# Reading a nanobody interface on an archaeal PqqD family protein

An aspartate on a loop of the target is the most distinctive residue at this site, since the starting nanobody meets it with both backbone and charged side chains. Beside it lies a helical face that mixes acidic, basic and hydrophobic groups. The target is a PqqD family protein from Candidatus Altarchaeota, and the sequence may represent one domain.

Target: MICPKAKGINKKSTGFKPVLVNDNEKAFIVDPKVFIVWSLCNGKNTIDDIRHKLEHKLGLGKKERIDVNILDVLSSLERIGLIEDQKLPAAT

Starting nanobody: QVQLVESGGGLVQAGGSLRLSCAASRRIFSDYVMAWFRQAPGKEREFVAKIAPYRSYTTYGDSVKGRFTISRDKGKNTVYLQMDSLKPEDTAVYYCAARSLLRFGDSPSKYKYWGQGTQVTVSS

This is the structural model for those sequences.
Amino acid sequence: MICPKAKGINKKSTGFKPVLVNDNEKAFIVDPKVFIVWSLCNGKNTIDDIRHKLEHKLGLGKKERIDVNILDVLSSLERIGLIEDQKLPAAT
Amino acid sequence: QVQLVESGGGLVQAGGSLRLSCAASRRIFSDYVMAWFRQAPGKEREFVAKIAPYRSYTTYGDSVKGRFTISRDKGKNTVYLQMDSLKPEDTAVYYCAARSLLRFGDSPSKYKYWGQGTQVTVSS
């Protein structure tokens, strides 16, 4: 069971796009949905919990559920130091 | 400056196979989500497959899942699309594309870099 844990901080921005700063002081302007995924990485949500909570928060219906690829986003956040190194599933 | 170059398109009979290649710059290959899109005449560009640069997670469009395989060759900075069990409905111009790790979703508007496209024609 993998429960992603966020690293870094949300820097309050004067613009409309979220800004996340990793522990190496590098800032990233991210899409709002990437920010939501990051904010759900509390060390207690499983990957499936994060997927379901993202879908609920965005009001996604059946026709709007296509292609929420949480692993892609988590892998990206891990690469840029915004979640703790995880034992994410191997690609098959 | 040319960032993505597709190759491998052609004419193939239904039920056949074809492999497309997308050569990328080292920077794009290393740091971007890479994907294939296709566009049939009179249709919008359709997402086909993507592969993440880390852990190599893949996602497929519903119409190609189980028939197409996206893969990476790190030594050649190249992404492949292996297309098996081809149908006439797969006839399209296939485009390689790259999207920032900071973006969400797979609509064409999320992708910054695009190749010129390669034609795939599947005859019955």
């Amino acid at each position: 069971m993998i429960c992603p844990k966020a690293k870094g901080i949300n820097k309050k921005s004067t613009g409309f796009k979220p800004v996340l700063v990793n522990d190496n002081e590098k800032a990233f302007i991210v899409d709002p949905k990437v920010f939501i995924v990051w904010s759900l990485c509390n060390g207690k949500n499983t990957i499936d919990d994060i997927r379901h909570k993202l879908e609920h928060k965005l009001g996604l219906g059946k026709k709007e559920r296509i292609d929420v690829n949480i692993l892609d986003v988590l892998s990206s956040l891990e690469r840029i130091g915004l979640i703790e190194d995880q034992k994410l599933p191997a690609a098959t | 400056q040319v960032q993505l170059v597709e190759s491998g398109g052609g004419l193939v009979q239904a039920g056949g196979s074809l492999r497309l290649s997308c050569a990328a710059s080292r920077r794009i290959f290393s740091d971007y989500v890479m994907a294939w899109f296709r566009q049939a005449p009179g249709k919008e560009r359709e997402f086909v497959a993507k592969i993440a640069p880390y852990r190599s997670y893949t996602t497929y469009g519903d119409s190609v899942k189980g028939r197409f395989t996206i893969s990476r060759d790190k030594g050649k900075n190249t992404v492949y699309l292996q297309m098996d069990s081809l149908k006439p409905e797969d006839t399209a111009v296939y485009y390689c594309a790259a999207r920032s790790l900071l973006r969400f979703g797979d609509s064409p508007s999320k992708y910054k870099y695009w190749g010129q496209g390669t034609q795939v024609t599947v005859s019955s």

All structures and binding outcomes here are computed, and none has been measured. Numbering is sequential along each chain, not by an antibody scheme. Each variant is built on and compared with the reference, meaning the best design so far. Both chains have a D31, and the target's is the loop aspartate.

## R55E

Binder R55, in CDR2, forms a salt bridge with target E78, hydrogen-bonds to the backbone of Q86 and rests against L88. Adding R55E should make binding much weaker. The variant finds no reliable pose, plausibly because an attraction to E78 becomes a repulsion.

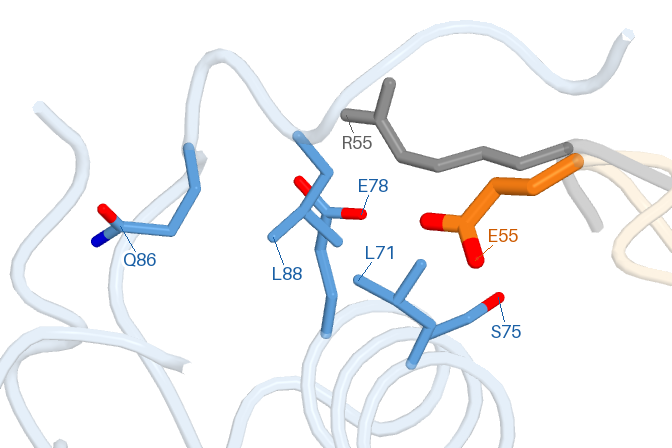
R55E on the earlier pose near target E78, Q86 and L88, with the old side chain gray, the new one orange and target residues blue. Here and below, any dashes link polar atoms that lie close in one sampled model; the text follows the consensus of the predictions, so the two can differ.

## Y54I, S56I and F104Y

In CDR2, Y54 lies against target R79 and makes a backbone hydrogen bond to S75, while S56 grazes A91. In CDR3, F104 contacts target K33, L54 and V73, and its backbone bonds to target D31. These substitutions sharply reduce predicted affinity. With no dependable pose, the cost cannot be divided among them.

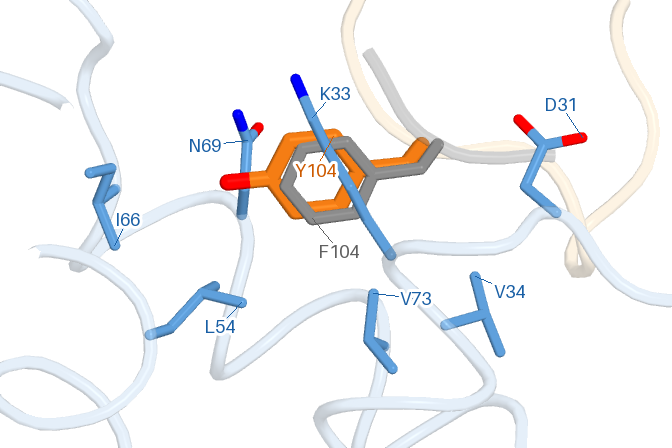
F104Y with target D31, K33, L54 and V73.

## R103E

Binder R103, in CDR3, leans on target D31 and forms a salt bridge with it. The predicted effect of R103E on binding is about neutral, and the reference stands. The glutamate sits near a like charge, and binder F104 trades its backbone bond to that aspartate for packing. The bridge seems dispensable, perhaps because binder K110 also pairs with target D31.

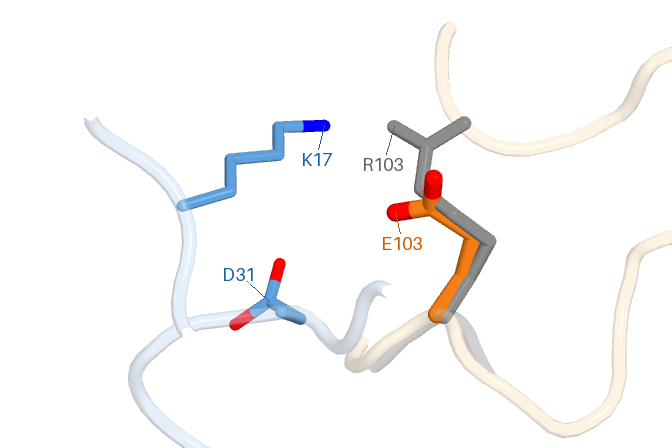
R103E with target K17 and D31.

## A52G, Y54D and F104Y

Binder A52 just reaches target D72, Y54 covers R79, and F104 sits against K33, L54 and V73. Adding these substitutions should weaken binding greatly. No trustworthy pose emerges. Losing the ring at 54 or putting a hydroxyl into the largely hydrophobic surroundings of 104 could each contribute.

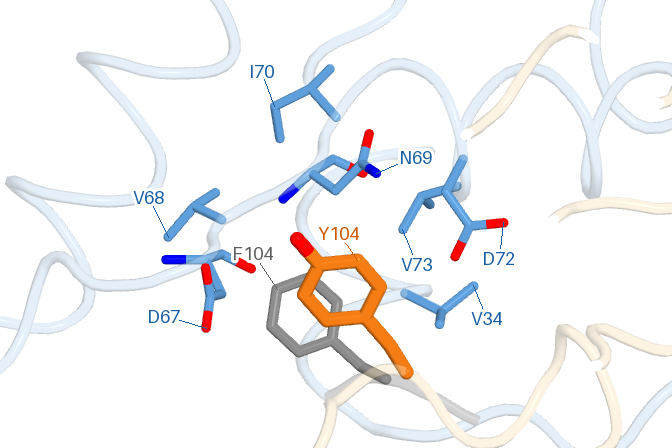
F104Y on the earlier pose, with target V34, N69, D72 and V73.

## R103H

This variant puts histidine in place of the arginine paired with target D31. The substitution greatly reduces predicted affinity. H103 still touches and hydrogen-bonds to the aspartate, while binder L101 gains a backbone bond to target S76 and L102 reaches I80. The contacts do not explain the loss, and neither does charge alone, since glutamate is tolerated.

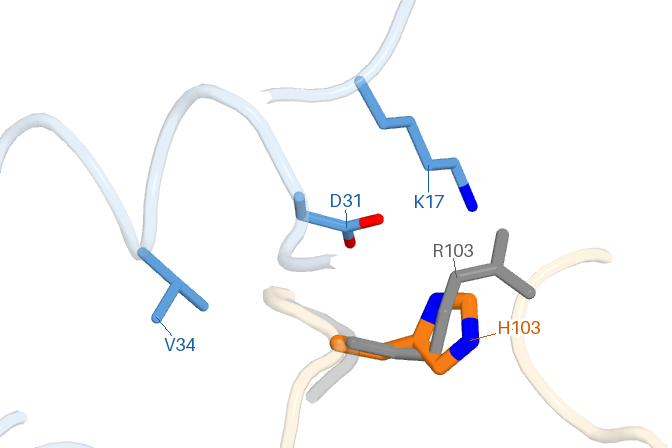
R103H with target K17, D31 and V34.

## Y54E, L102I and R103F

Binder L102 lies on target F28 and V30 and bonds backbone to backbone with target D31. R103 pairs with that aspartate, and Y54 contacts R79. The modelled effect on binding is strongly negative. No pose is well defined, so the conservative L102I cannot be judged apart from its more drastic companions.

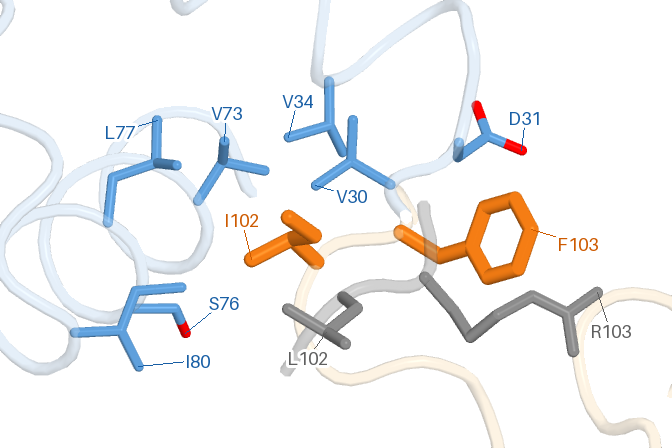
L102I and R103F with target V30, D31, V34 and I80.

## S56D, R99L and F104I

Binder S56 brushes target A91, R99 in CDR3 forms a salt bridge with D72, and F104 contacts K33, L54 and V73. Adding this set should make binding far weaker. The model offers no convincing pose. Removing both a charge partner and an aromatic ring from CDR3 is a plausible cause.

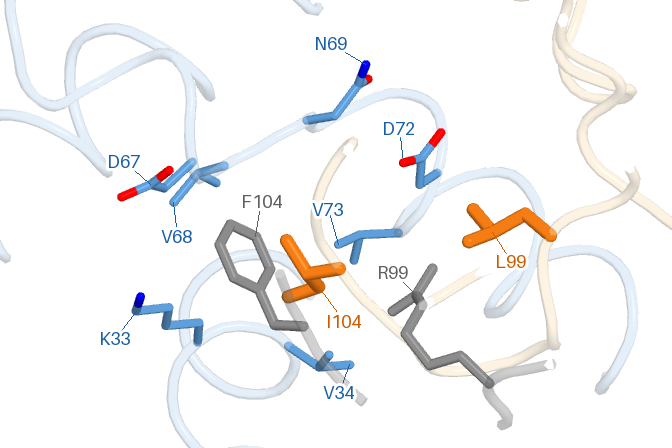
F104I and R99L with target K33, V34, D72 and V73.

## Y54R

Here Y54, with its contacts to target S75 and R79, changes alone. The substitution substantially lowers predicted affinity. The pose shifts and R54 lands on target A91. Binder K50 swaps target D72 for D67, and R55 loses E78 and Q86. A tyrosine ring can lie against an arginine, whereas another positive charge probably fits poorly beside R79.

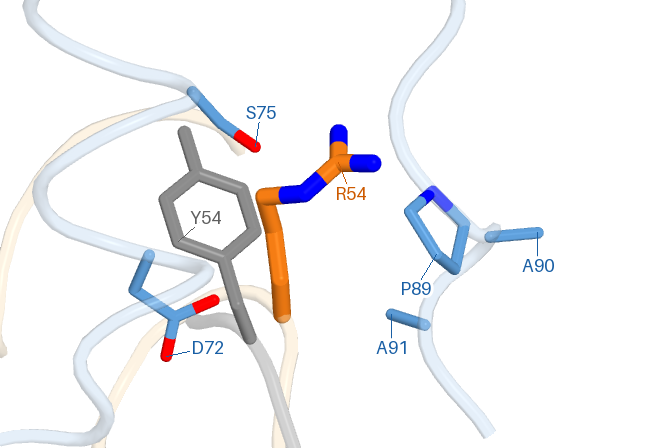
Y54R with target D72, S75, P89 and A91, the old binder laid onto the new pose.

## A52V, Y54I and L101P

Binder A52 is at the fringe of target D72, Y54 rests on R79, and L101 in CDR3 touches S76. The computed effect on binding is heavily negative. Yet V52 packs against D72, I54 keeps R79, and P101 retains S76 and adds a backbone bond to it. The bond from position 54 to S75 is absent, but the contacts hardly account for so large a drop.

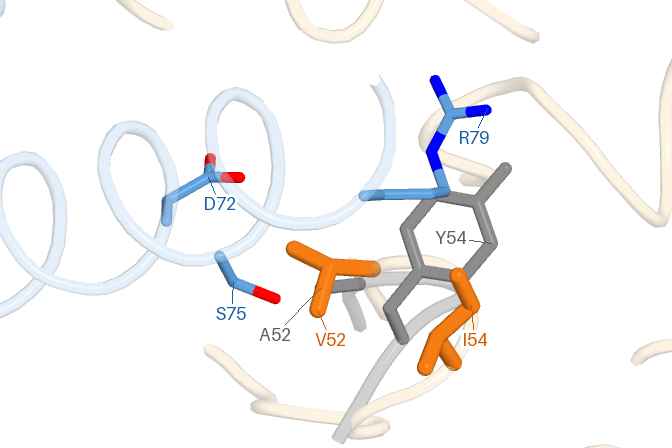
Y54I and A52V with target D72, S75 and R79.

## L102V

Binder L102 covers target F28 and V30 while its backbone bonds to target D31. Adding L102V should make binding tighter, and this variant becomes the reference. Valine preserves those interactions, while binder K50 gains packing with target D72 and Y57 with L88. The shorter side chain may let the nanobody seat more closely.

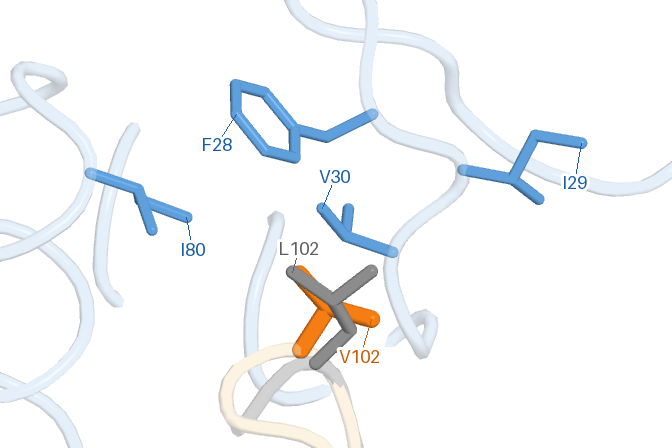
L102V with target F28, I29, V30 and I80.

## S30D, T59N and V102R

S30 in CDR1 only skims target R79, binder T59 has no persistent contact, and V102 sits on F28 and V30. These substitutions severely reduce predicted affinity, leaving no credible pose. A long, charged side chain on that hydrophobic patch is the likeliest culprit, though V102R is not tested alone.

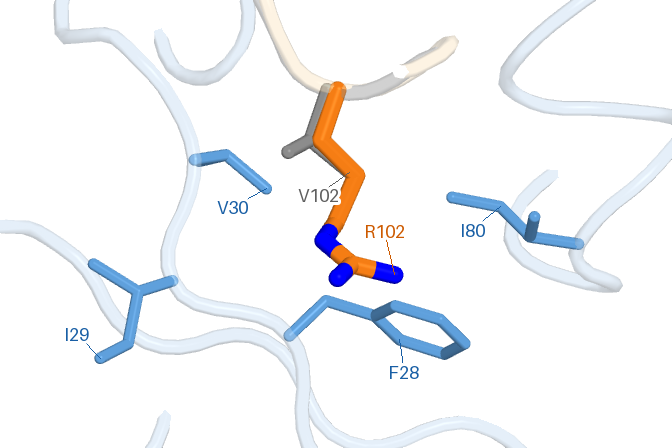
V102R on the earlier pose, with target F28, I29, V30 and I80.

## R55Y, T58M and F104W

Binder R55 engages target E78, Q86 and L88, and T58 makes no lasting contact. F104 now touches target K33, V34, L54, I66 and V73. The predicted effect on binding is strongly negative. W104 extends to target N69 and I70, and M58 grazes A91 and T92, but Y55 merely rests on S75. Losing the E78 bridge may outweigh the added surface, or tryptophan may itself fit badly.

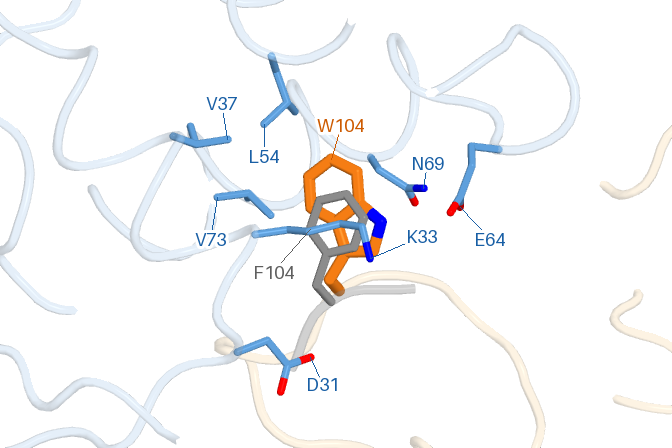
F104W with target D31, K33, L54, N69 and V73.

## I28T, P53V and R103E

Neither I28 in CDR1 nor P53 in CDR2 touches the target consistently, while R103 pairs with target D31. Adding these substitutions should tighten binding, and all are carried into the new reference.

T28 just reaches target R79, and V53 still has no regular partner. E103 again sits near target D31, and F104 loses its backbone bond there. Binder S30 now packs against R79 and A52 against D72, and the R55 backbone bonds to S75. R103E was neutral in the starting design, so subtle changes in CDR1 and CDR2 shape may be responsible, but no single substitution can take the credit.

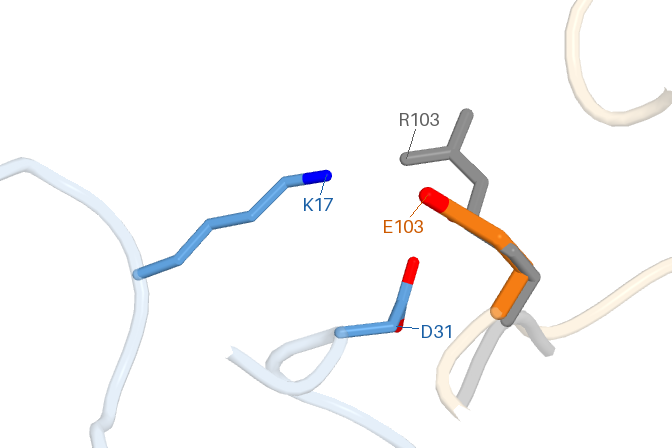
R103E with target K17 and D31.

## S30L

Binder S30 lies against target R79. The S30L substitution is roughly neutral for predicted affinity, so serine stays. Leucine makes the same contact, suggesting that extra hydrophobic bulk finds little to bury here.

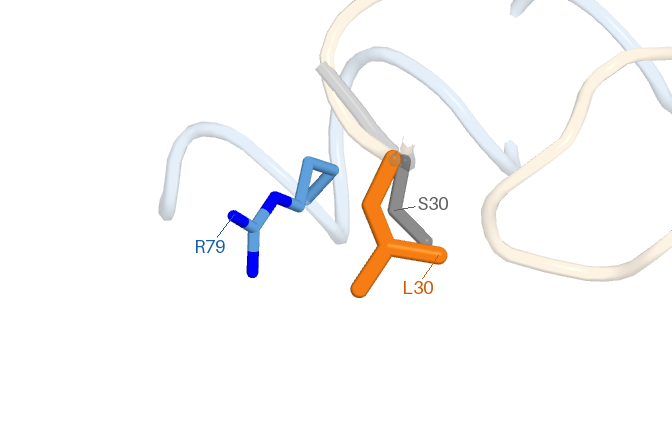
S30L with target R79.

## R55F

Binder R55 pairs with target E78, contacts S75 and L88, and bonds to S75 through its backbone. The modelled effect of R55F on binding is sharply negative. The pose moves, F55 ends up on target R79, and binder D31 loses its salt bridge to that arginine. A ring cannot replace the charge pairing that apparently holds CDR2 in register.

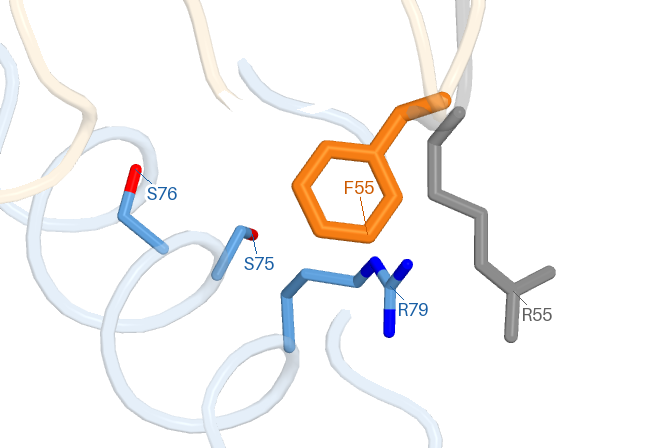
R55F with target S75, S76 and R79, the old binder laid onto the new pose.

## R55Q, L101V and V102T

Binder R55 bridges to target E78, L101 now spans S76, R79 and I80, and V102 covers F28, I29 and V30. Adding these substitutions should make binding much weaker. Q55 offers E78 only a hydrogen bond, and V101 reaches only S76. T102 bonds to the backbone of target I29 but brings a hydroxyl to a hydrophobic patch. Each change could contribute.

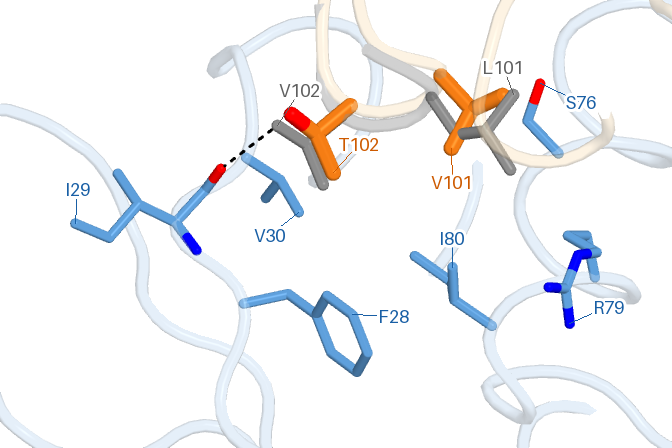
V102T and L101V with target F28, I29, V30, S76, R79 and I80.

## What this target wants from a binder

The best design carries I28T, P53V, L102V and R103E. It has a confidently modelled interface and is predicted to bind far better than the start.

Final nanobody: QVQLVESGGGLVQAGGSLRLSCAASRRTFSDYVMAWFRQAPGKEREFVAKIAVYRSYTTYGDSVKGRFTISRDKGKNTVYLQMDSLKPEDTAVYYCAARSLVEFGDSPSKYKYWGQGTQVTVSS

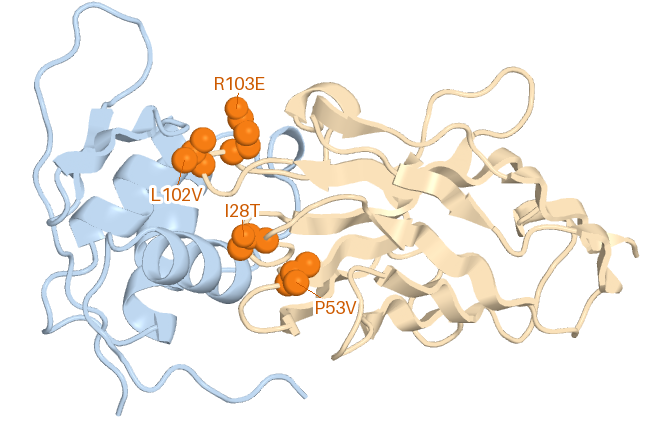
The final complex, target pale blue and binder pale orange, with side chains that differ from the start as orange spheres.

The predictions favor arginine at binder position 55, facing target E78, and tyrosine at 54, against R79. Every variant replacing either fares much worse, including single substitutions. At 102 they favor a compact hydrophobic side chain, with valine on target F28, I29 and V30 and its backbone bonded to target D31. L101 and F104 also look worth keeping, though they are only changed in combinations.

Around this core, binder K50 and R99 pair with target D72, binder D31 with target R79, and binder K110 with target D31. Binder Y57 lies across target L71, S75, L88 and A91. Of these binder residues, only R99 is ever varied, so their importance rests mainly on the modelled structure.

Position 30 accepts serine or leucine, and 103 accepts arginine or glutamate, though not histidine. The predictions argue against acidic or aromatic residues at 55, a positive charge at 54 and, less certainly, polar side chains at 102. They also caution against trusting new contacts alone, since several variants gain them and still lose predicted affinity.